# Nanobody variants against a GnaT-family acetyltransferase

The target is a GnaT-family acetyltransferase from Eubacteriales.

Target sequence: MDFIVREAKLSDLDNILKLWRELSVDQLGKDNYYKGSLEFNCGDRQIKESIINDNCGIFVVEYNEEIHGFVEVWINRKDFAFEHNDYAYILHYYINENGRNVRNIFSIIYHLYKIAEEWAISKGKPYIISDAFEHNERIVKFLRRVGVSKYKTRMVRKI

Starting nanobody, numbered sequentially along the chain: QVQLVESGGGMVQPGGSLRLSCAASGFTKAGLLMSWVRRAPGKGPEWVSTITLSGYYTYYADSVKGRFTISRDNAKNTLYLQMNSLKPEDTALYYCARSDAYYSPNLQYDYWGQGTQVTVSS

The two are predicted to dock like this:
């Protein structure tokens, strides 16, 4: 299976929004504490602004002229816990069911990660940070294989 | 209105050096992959070197490895090829090429320059 990893274009907006909504639905089905993603209607405007924003890199994987996954990386975002100038942050990443079931899925994940890393380096950032839910075993194993270390753990209790 | 313009070619004796430049204009973002491709008289295109967006990863054809150095300056939108220890076999028209794909199984460049001539002769 031949796939392309490339930068997102404005013409990709509707396809990226579709994947973003699939990510939100998928997370709702796997995270008993997650209720707010659909309420934070990021909408067409936010993704459109992200595609053209110099502080954001969006990269897509394309197969058969369809977009099957994306990664969204940010710099210079405010984060009360960290110095935001020292890192690039992978905010969203998703590969749909068709992309996850192809023979070369590890190559797809690898190249999406590598272009995010390349972009972060090109912006002078010495660190790249991502969040991964513990139930997302595939991404957690991948991140460890490429040398990403656990940094902190979020703990939760219903009261 | 996007364009790639090469410069720095010329005539040089074997063992000499040249530095090629490629100025990119009209692009809103730096190219994900930039390459040098050369075409000797009567021959097809031959890949020479590629550099990634960050400049951290560089790749070379075996025929130029150790003699040529690719680099880029994203602030100036300029690609470079430092060519040392030039040989008559390096005589070719050298093209700057840009890809907006980071990975493709049959990498094709989306944009090409017009080329700059390098001639290495005794």
């Amino acid at each position: 299976m031949d796939f392309i990893v490339r930068e997102a274009k404005l013409s990709d907006l509707d396809n990226i929004l579709k994947l973003w909504r699939e990510l939100s639905v998928d997370q709702l089905g796997k995270d008993n504490y997650y209720k707010g993603s659909l309420e934070f209607n990021c909408g067409d405007r936010q993704i459109k602004e992200s595609i053209i924003n110099d502080n954001c890199g969006i990269f897509v994987v394309e197969y058969n002229e369809e977009i099957h996954g994306f990664v969204e990386v940010w710099i210079n975002r405010k984060d009360f816990a960290f110095e935001h100038n020292d890192y690039a942050y992978i905010l969203h990443y998703y590969i749909n069911e068709n992309g996850r079931n192809v023979r070369n899925i590890f190559s797809i994940i690898y190249h999406l990660y590598k272009i995010a890393e390349e972009w972060a380096i090109s912006k002078g950032k010495p660190y790249i940070i991502s969040d991964a839910f513990e139930h997302n075993e595939r991404i957690v194993k991948f991140l460890r294989r490429v040398g990403v270390s656990k940094y902190k753990t979020r703990m939760v209790r219903k009261i | 209105q996007v364009q790639l313009v090469e410069s720095g070619g010329g005539m040089v004796q074997p063992g000499g050096s040249l530095r090629l430049s490629c100025a990119a204009s009209g692009f809103t973002k730096a190219g994900l992959l930039m390459s040098w491709v050369r075409r000797a008289p009567g021959k097809g295109p031959e890949w020479v070197s590629t550099i990634t967006l960050s400049g951290y990863y560089t790749y070379y054809a075996d025929s130029v490895k150790g003699r040529f150095t690719i680099s880029r300056d994203n602030a100036k939108n300029t690609l470079y090829l430092q060519m040392n220890s030039l040989k008559p076999e390096d005589t070719a028209l050298y093209y700057c090429a840009r890809s907006d794909a980071y990975y493709s199984p049959n990498l094709q460049y989306d944009y090409w320059g017009q080329g700059t001539q390098v001639t290495v002769s005794s």

All structures and binding outcomes here are computational predictions, not measurements.

Step 1. The binder mutation p.Leu32Phe, in CDR1, lowers predicted affinity relative to the starting design, which remains the reference. Leucine rests against target Arg6, Glu7 and Ile115. The variant cannot be placed reliably on the target, perhaps because a rigid ring fits this space less well than a smaller aliphatic group.

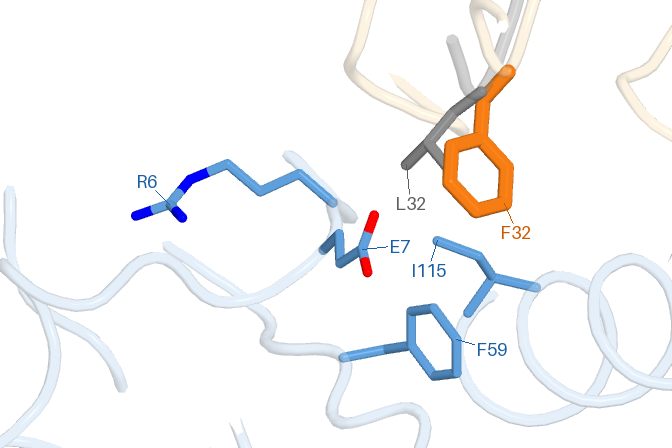
p.Leu32Phe, with the old side chain gray, the new one orange, and target Arg6, Glu7, Phe59 and Ile115 blue. These views use one predicted model apiece and draw its polar contacts as dashes; some don't hold up in repeat predictions, and the text doesn't count them.

Step 2. Together, p.Leu53Gly in CDR2 and p.Tyr102Phe in CDR3 are expected to reduce affinity. The first removes a side chain that meets target Trp119 and Ser122; the second takes the hydroxyl from a ring lying against target Val5, His111, Lys114, Ile115 and Glu118. No dependable complex emerges, and the two effects cannot be separated.

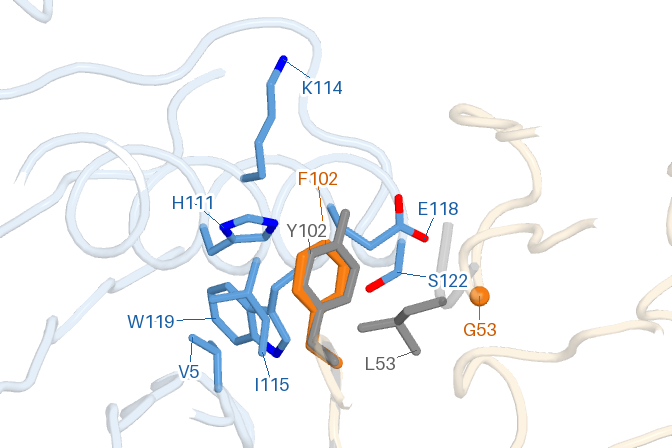
p.Leu53Gly and p.Tyr102Phe, with target Val5, His111, Lys114, Ile115, Glu118, Trp119 and Ser122.

Step 3. With p.Tyr102Gly alone, the nanobody is less likely to bind, by the model. Tyr102 joins two parts of the target, hydrogen bonding backbone to backbone with strand residue Val5 while covering the helix around Ile115. The variant's placement is uncertain, but glycine presumably gives up that packing and loosens the loop.

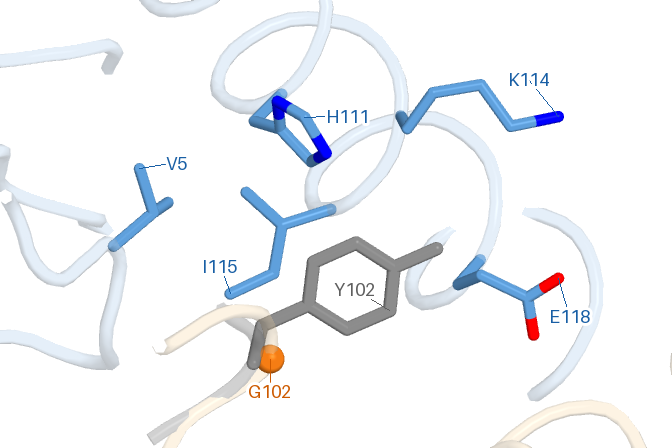
p.Tyr102Gly, with target Val5, His111, Lys114, Ile115 and Glu118.

Step 4. Next door in CDR3, p.Tyr103Leu gives lower predicted affinity. Tyr103 contacts target Phe3, Val5 and His111 and also forms a backbone hydrogen bond with Val5. Leucine is hydrophobic but may be a poor substitute for a flat aromatic face, although the variant has no reliable structure to confirm this.

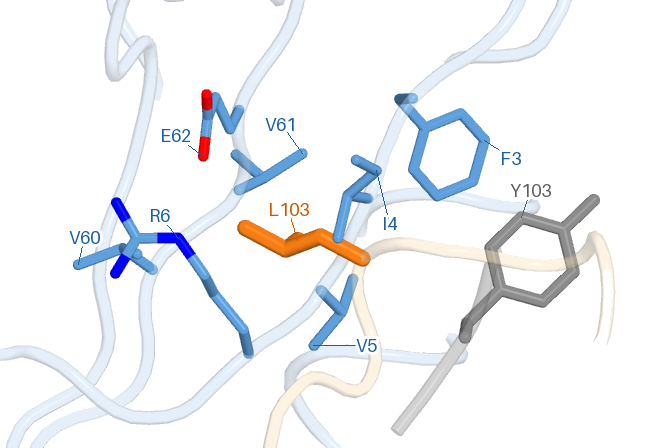
p.Tyr103Leu laid onto the reference pose, with target residues including Phe3, Ile4, Val5 and Arg6.

Step 5. In CDR2, p.Ser54Tyr is expected to reduce affinity. Serine hydrogen bonds to target Glu118 through both backbone and side chain, and touches Ile121. The model finds no convincing arrangement for the variant; tyrosine probably holds its hydroxyl too far out to reproduce this compact geometry.

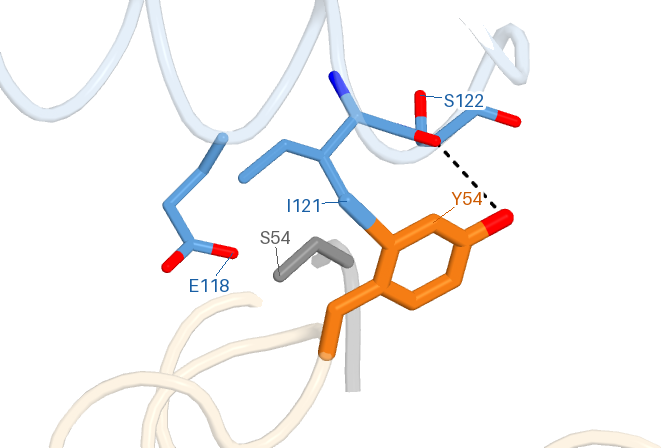
p.Ser54Tyr, with target Glu118, Ile121 and Ser122.

Step 6. For p.Tyr56Val, also in CDR2, predicted affinity is higher, and the variant becomes the reference. Tyrosine has no persistent partner, whereas valine settles against target Ile121. This meeting of branched hydrocarbon side chains plausibly accounts for the gain.

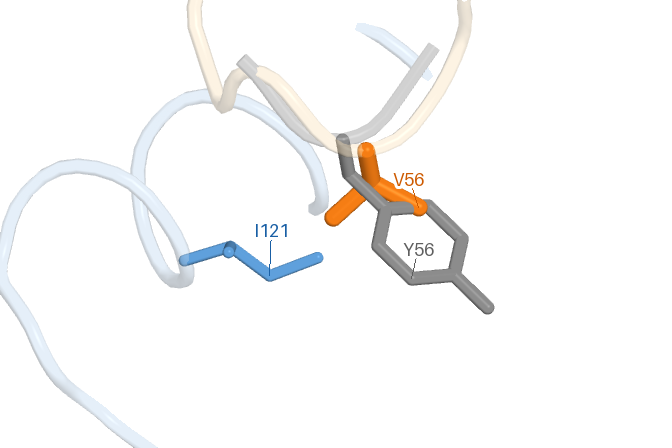
p.Tyr56Val, with target Ile121.

Step 7. Adding p.Ser104Val in CDR3 makes binding much less likely, by the model, so serine stays. In this reference, Ser104 only grazes target Phe3 and Ile4, and the variant has no trustworthy placement. Such slight contacts do not explain so large a loss.

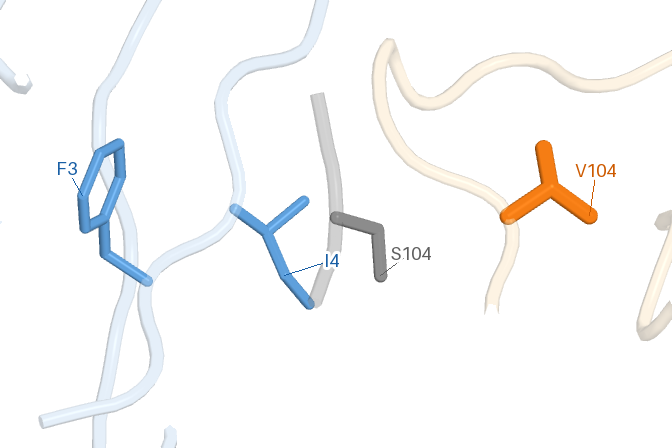
p.Ser104Val laid onto the reference pose, with target Phe3 and Ile4.

Step 8. Combining p.Leu32Phe in CDR1 with p.Pro105Arg in CDR3 lowers predicted affinity. Phe32 keeps target Ile115, leaves Arg6 and reaches Glu7, Phe59 and Trp119, while Arg105 touches target Asp2 as proline does. Elsewhere, binder Ser54 and Val56 lose their packing against target Glu118 and Ile121, respectively. New local contacts may thus come at the expense of CDR2, though neither mutation can be singled out.

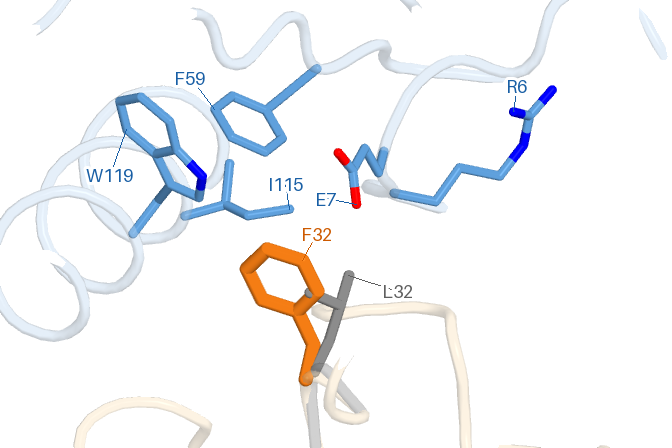
p.Leu32Phe, with target Arg6, Glu7, Phe59, Ile115 and Trp119.

Step 9. The CDR3 mutation p.Leu107Ile is expected to enhance affinity and joins Val56 in the reference. Neither isomer contacts the target steadily. Binder Leu53 trades packing against target Trp119 for Glu118, and binder Ala101 and Tyr102 gain contact with target Arg6 and His111, respectively. Meanwhile, binder Ser54 loses its packing against Glu118, and binder Val56 eases away from Ile121. The benefit appears indirect, perhaps arising from a change in loop shape.

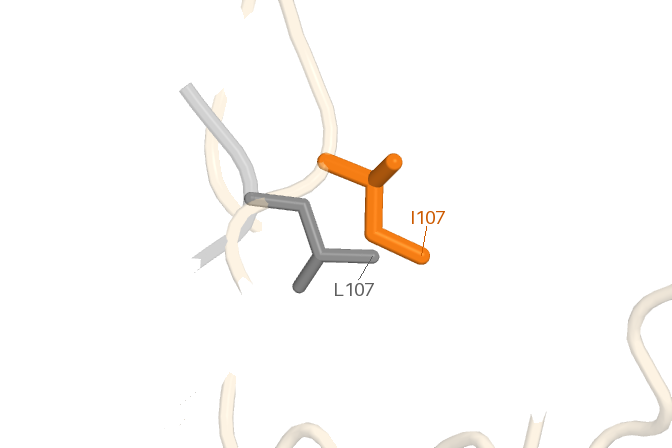
p.Leu107Ile, with no target residue near enough to be drawn.

Step 10. With p.Leu53Trp in CDR2, predicted affinity is far lower. Leu53 lies against target Glu118 and Ser122, with its backbone hydrogen bonded to Glu118. The variant yields no dependable complex, and the broad indole ring may be hard to accommodate so close to the helix.

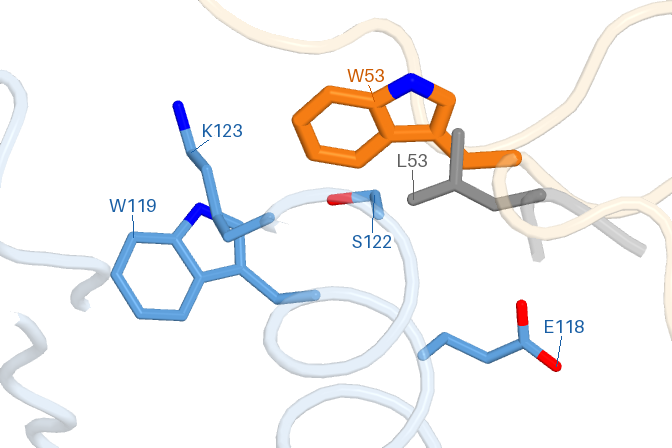
p.Leu53Trp, with target Glu118, Trp119, Ser122 and Lys123.

Step 11. The CDR2 mutation p.Tyr57Arg leaves predicted affinity about the same and is not retained. Tyrosine only brushes target Lys114, Glu117 and Glu118, whereas arginine forms salt bridges with both glutamates. However, binder Leu53 loses its backbone hydrogen bond to Glu118. That loss, along with the cost of stripping water from charged groups, may cancel the attraction.

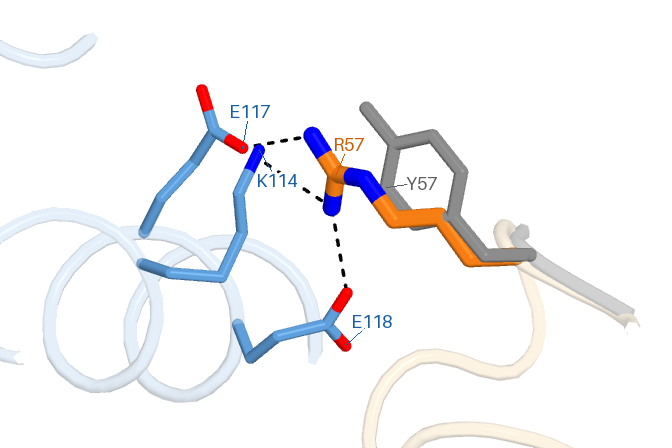
p.Tyr57Arg, with target Lys114, Glu117 and Glu118.

Step 12. In CDR3, p.Tyr102Thr is expected to reduce affinity sharply. Threonine preserves the backbone hydrogen bond with target Val5 and the contact with His111, but loses the packing against Val5, Lys114 and Ile115. As glycine also fares poorly, the inference is that backbone pairing needs the support of a large side chain spanning strand and helix.

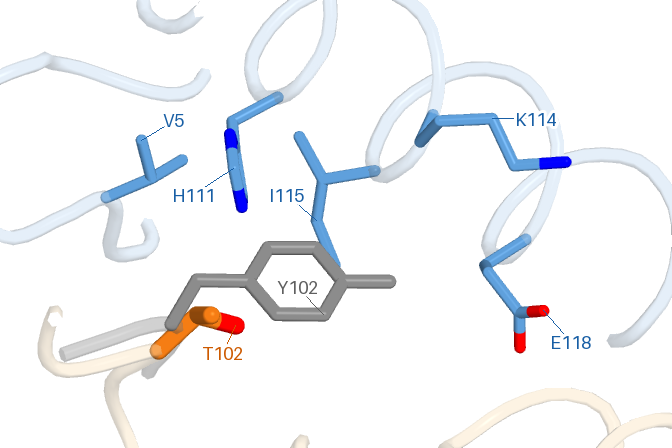
p.Tyr102Thr, with target Val5, His111, Lys114, Ile115 and Glu118.

Step 13. On the reference carrying Val56 and Ile107, p.Leu32Phe makes the nanobody far less likely to bind, by the model. Leu32 here contacts only target Ile115, and the variant's position is unresolved. Phenylalanine accompanies a loss in each background tested, which suggests that the site suits leucine's size and shape better.

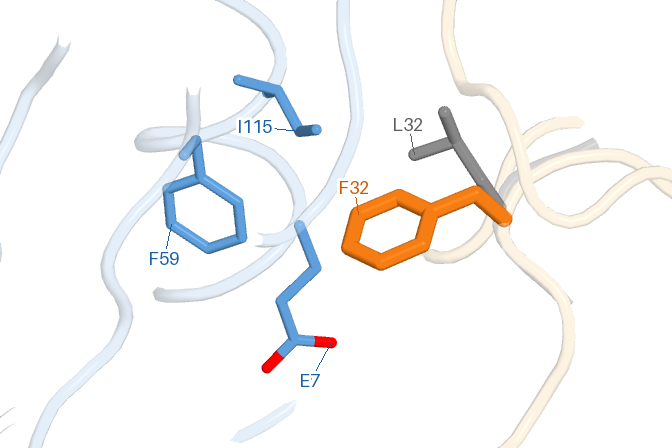
p.Leu32Phe, with target Glu7, Phe59 and Ile115.

Step 14. When p.Ala30Pro in CDR1 is paired with p.Val56Arg in CDR2, predicted affinity is higher, and both enter the reference. Position 30 has no stable target contact before or after. Arg56 lies against target Ile121, which valine by now scarcely reaches. Arginine's long aliphatic stem may restore that packing, and proline may stiffen CDR1, but their contributions cannot be told apart.

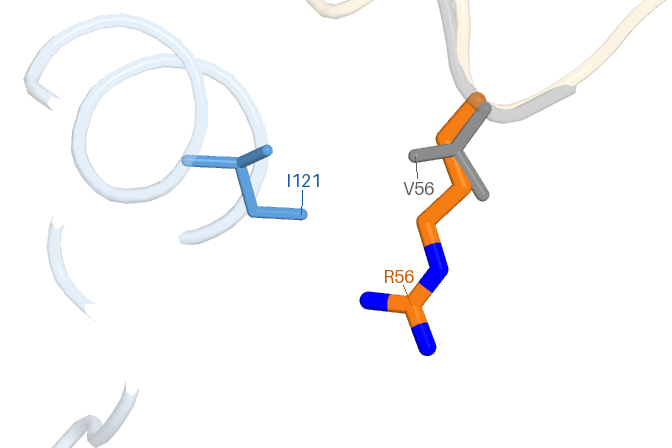
p.Val56Arg, with target Ile121.

Step 15. Introducing p.Leu53His in CDR2 is expected to reduce affinity greatly. Histidine keeps the backbone hydrogen bond to target Glu118 and the contact with Ser122, but no longer packs against Glu118. Binder Tyr57 gains a hydrogen bond to target Glu117, apparently too little compensation for replacing a hydrophobic side chain with a polar ring.

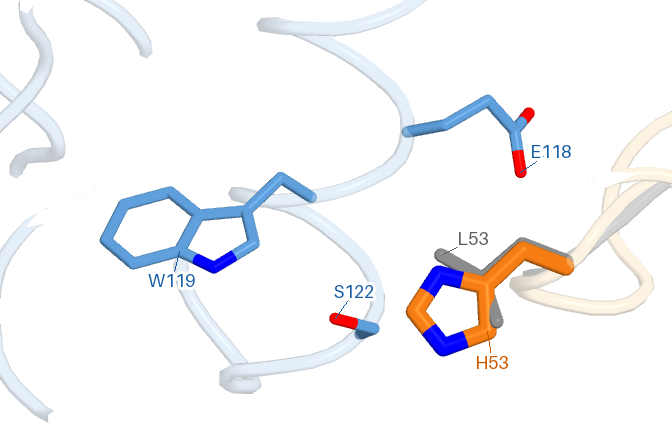
p.Leu53His, with target Glu118, Trp119 and Ser122.

Step 16. Applied to the current reference, p.Ser104Val makes binding more likely, by the model, and is carried forward. Ser104 now rests on target Phe3 and pairs with its backbone. Valine keeps both interactions and adds contact with target His111, while binder Tyr57 gains a hydrogen bond to target Glu117. The contrast with step 7 suggests that the intervening mutations seat CDR3 where a branched, strand-favoring residue becomes useful.

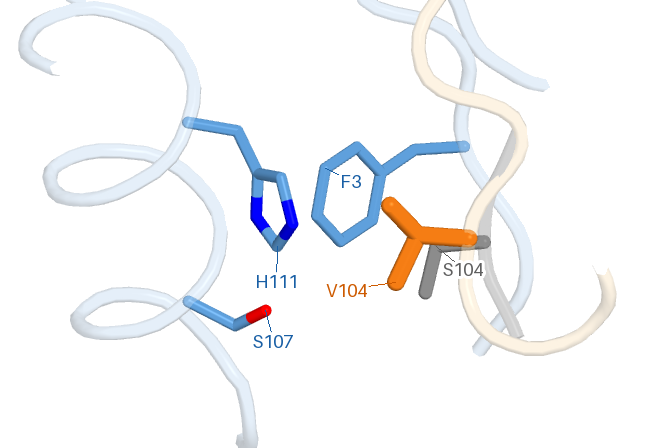
p.Ser104Val, with target Phe3, Ser107 and His111.

Step 17. For p.Ser54Asn in CDR2, predicted affinity is much lower. Asparagine still touches target Ile121, but replaces serine's hydrogen bonds to Glu118 with a bond to that residue's backbone. Binder Thr52 and Leu53 also lose their hydrogen bonds to Glu118, and Thr52 its packing. A modestly larger polar side chain seems enough to unsettle the whole network.

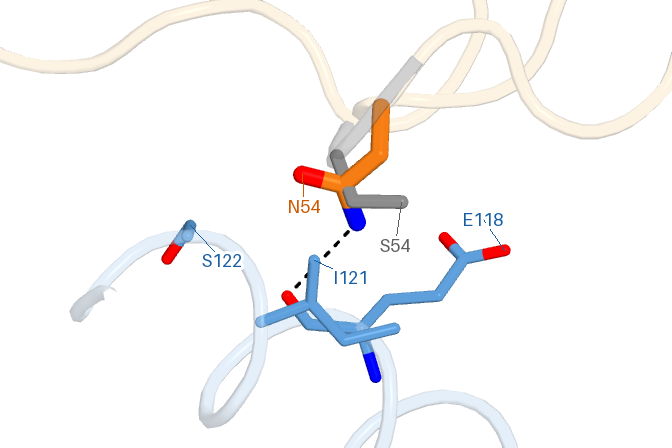
p.Ser54Asn, with target Glu118, Ile121 and Ser122.

Step 18. With Val104 in place, p.Leu53His is expected to reduce affinity, and leucine stays. Histidine retains contact with target Ser122 but loses both the packing and the backbone hydrogen bond at Glu118. This supports the idea that leucine helps hold CDR2 against that glutamate.

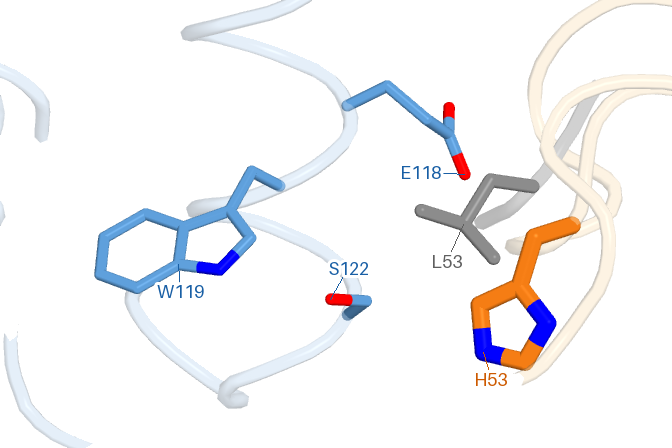
p.Leu53His, with target Glu118, Trp119 and Ser122.

The best design overall is the reference from step 16, which differs from the start by p.Ala30Pro, p.Tyr56Arg, p.Ser104Val and p.Leu107Ile. Its predicted affinity is far higher than that of the starting nanobody, and its interface is modelled with confidence.

Final sequence: QVQLVESGGGMVQPGGSLRLSCAASGFTKPGLLMSWVRRAPGKGPEWVSTITLSGRYTYYADSVKGRFTISRDNAKNTLYLQMNSLKPEDTALYYCARSDAYYVPNIQYDYWGQGTQVTVSS

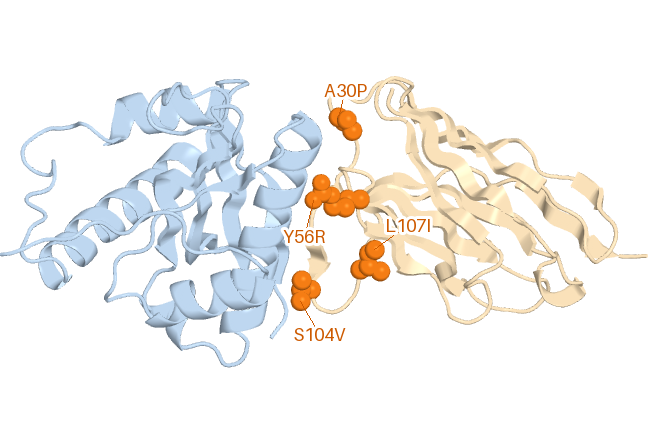
The final complex, with the target pale blue, the binder pale orange and the side chains that differ from the start as orange spheres.

The predictions favor a binder that grips both the target's N-terminal strand and the helix bearing Glu118. In CDR3, Tyr102 and Val104 pair with the backbone of target Val5 and Phe3. Position 102 does best with tyrosine's large ring reaching the helix, and position 103 prefers tyrosine to leucine. Valine suits position 104 in the background where that position already pairs with the strand.

In CDR2, the predictions favor Thr52, an aliphatic Leu53 and a small Ser54, all hydrogen bonded to target Glu118. Position 56 appears to benefit from a side chain that reaches target Ile121, while tyrosine and arginine serve about equally at position 57. In CDR1, Leu32 covers target Ile115, and Lys29, which is never varied, forms a salt bridge with target Glu7.

The changes to avoid, by the model, are phenylalanine at binder position 32, tryptophan or histidine at 53, larger residues at 54 and small ones at 102. New contacts seem to offer little when they cost the hydrogen bonds around target Glu118.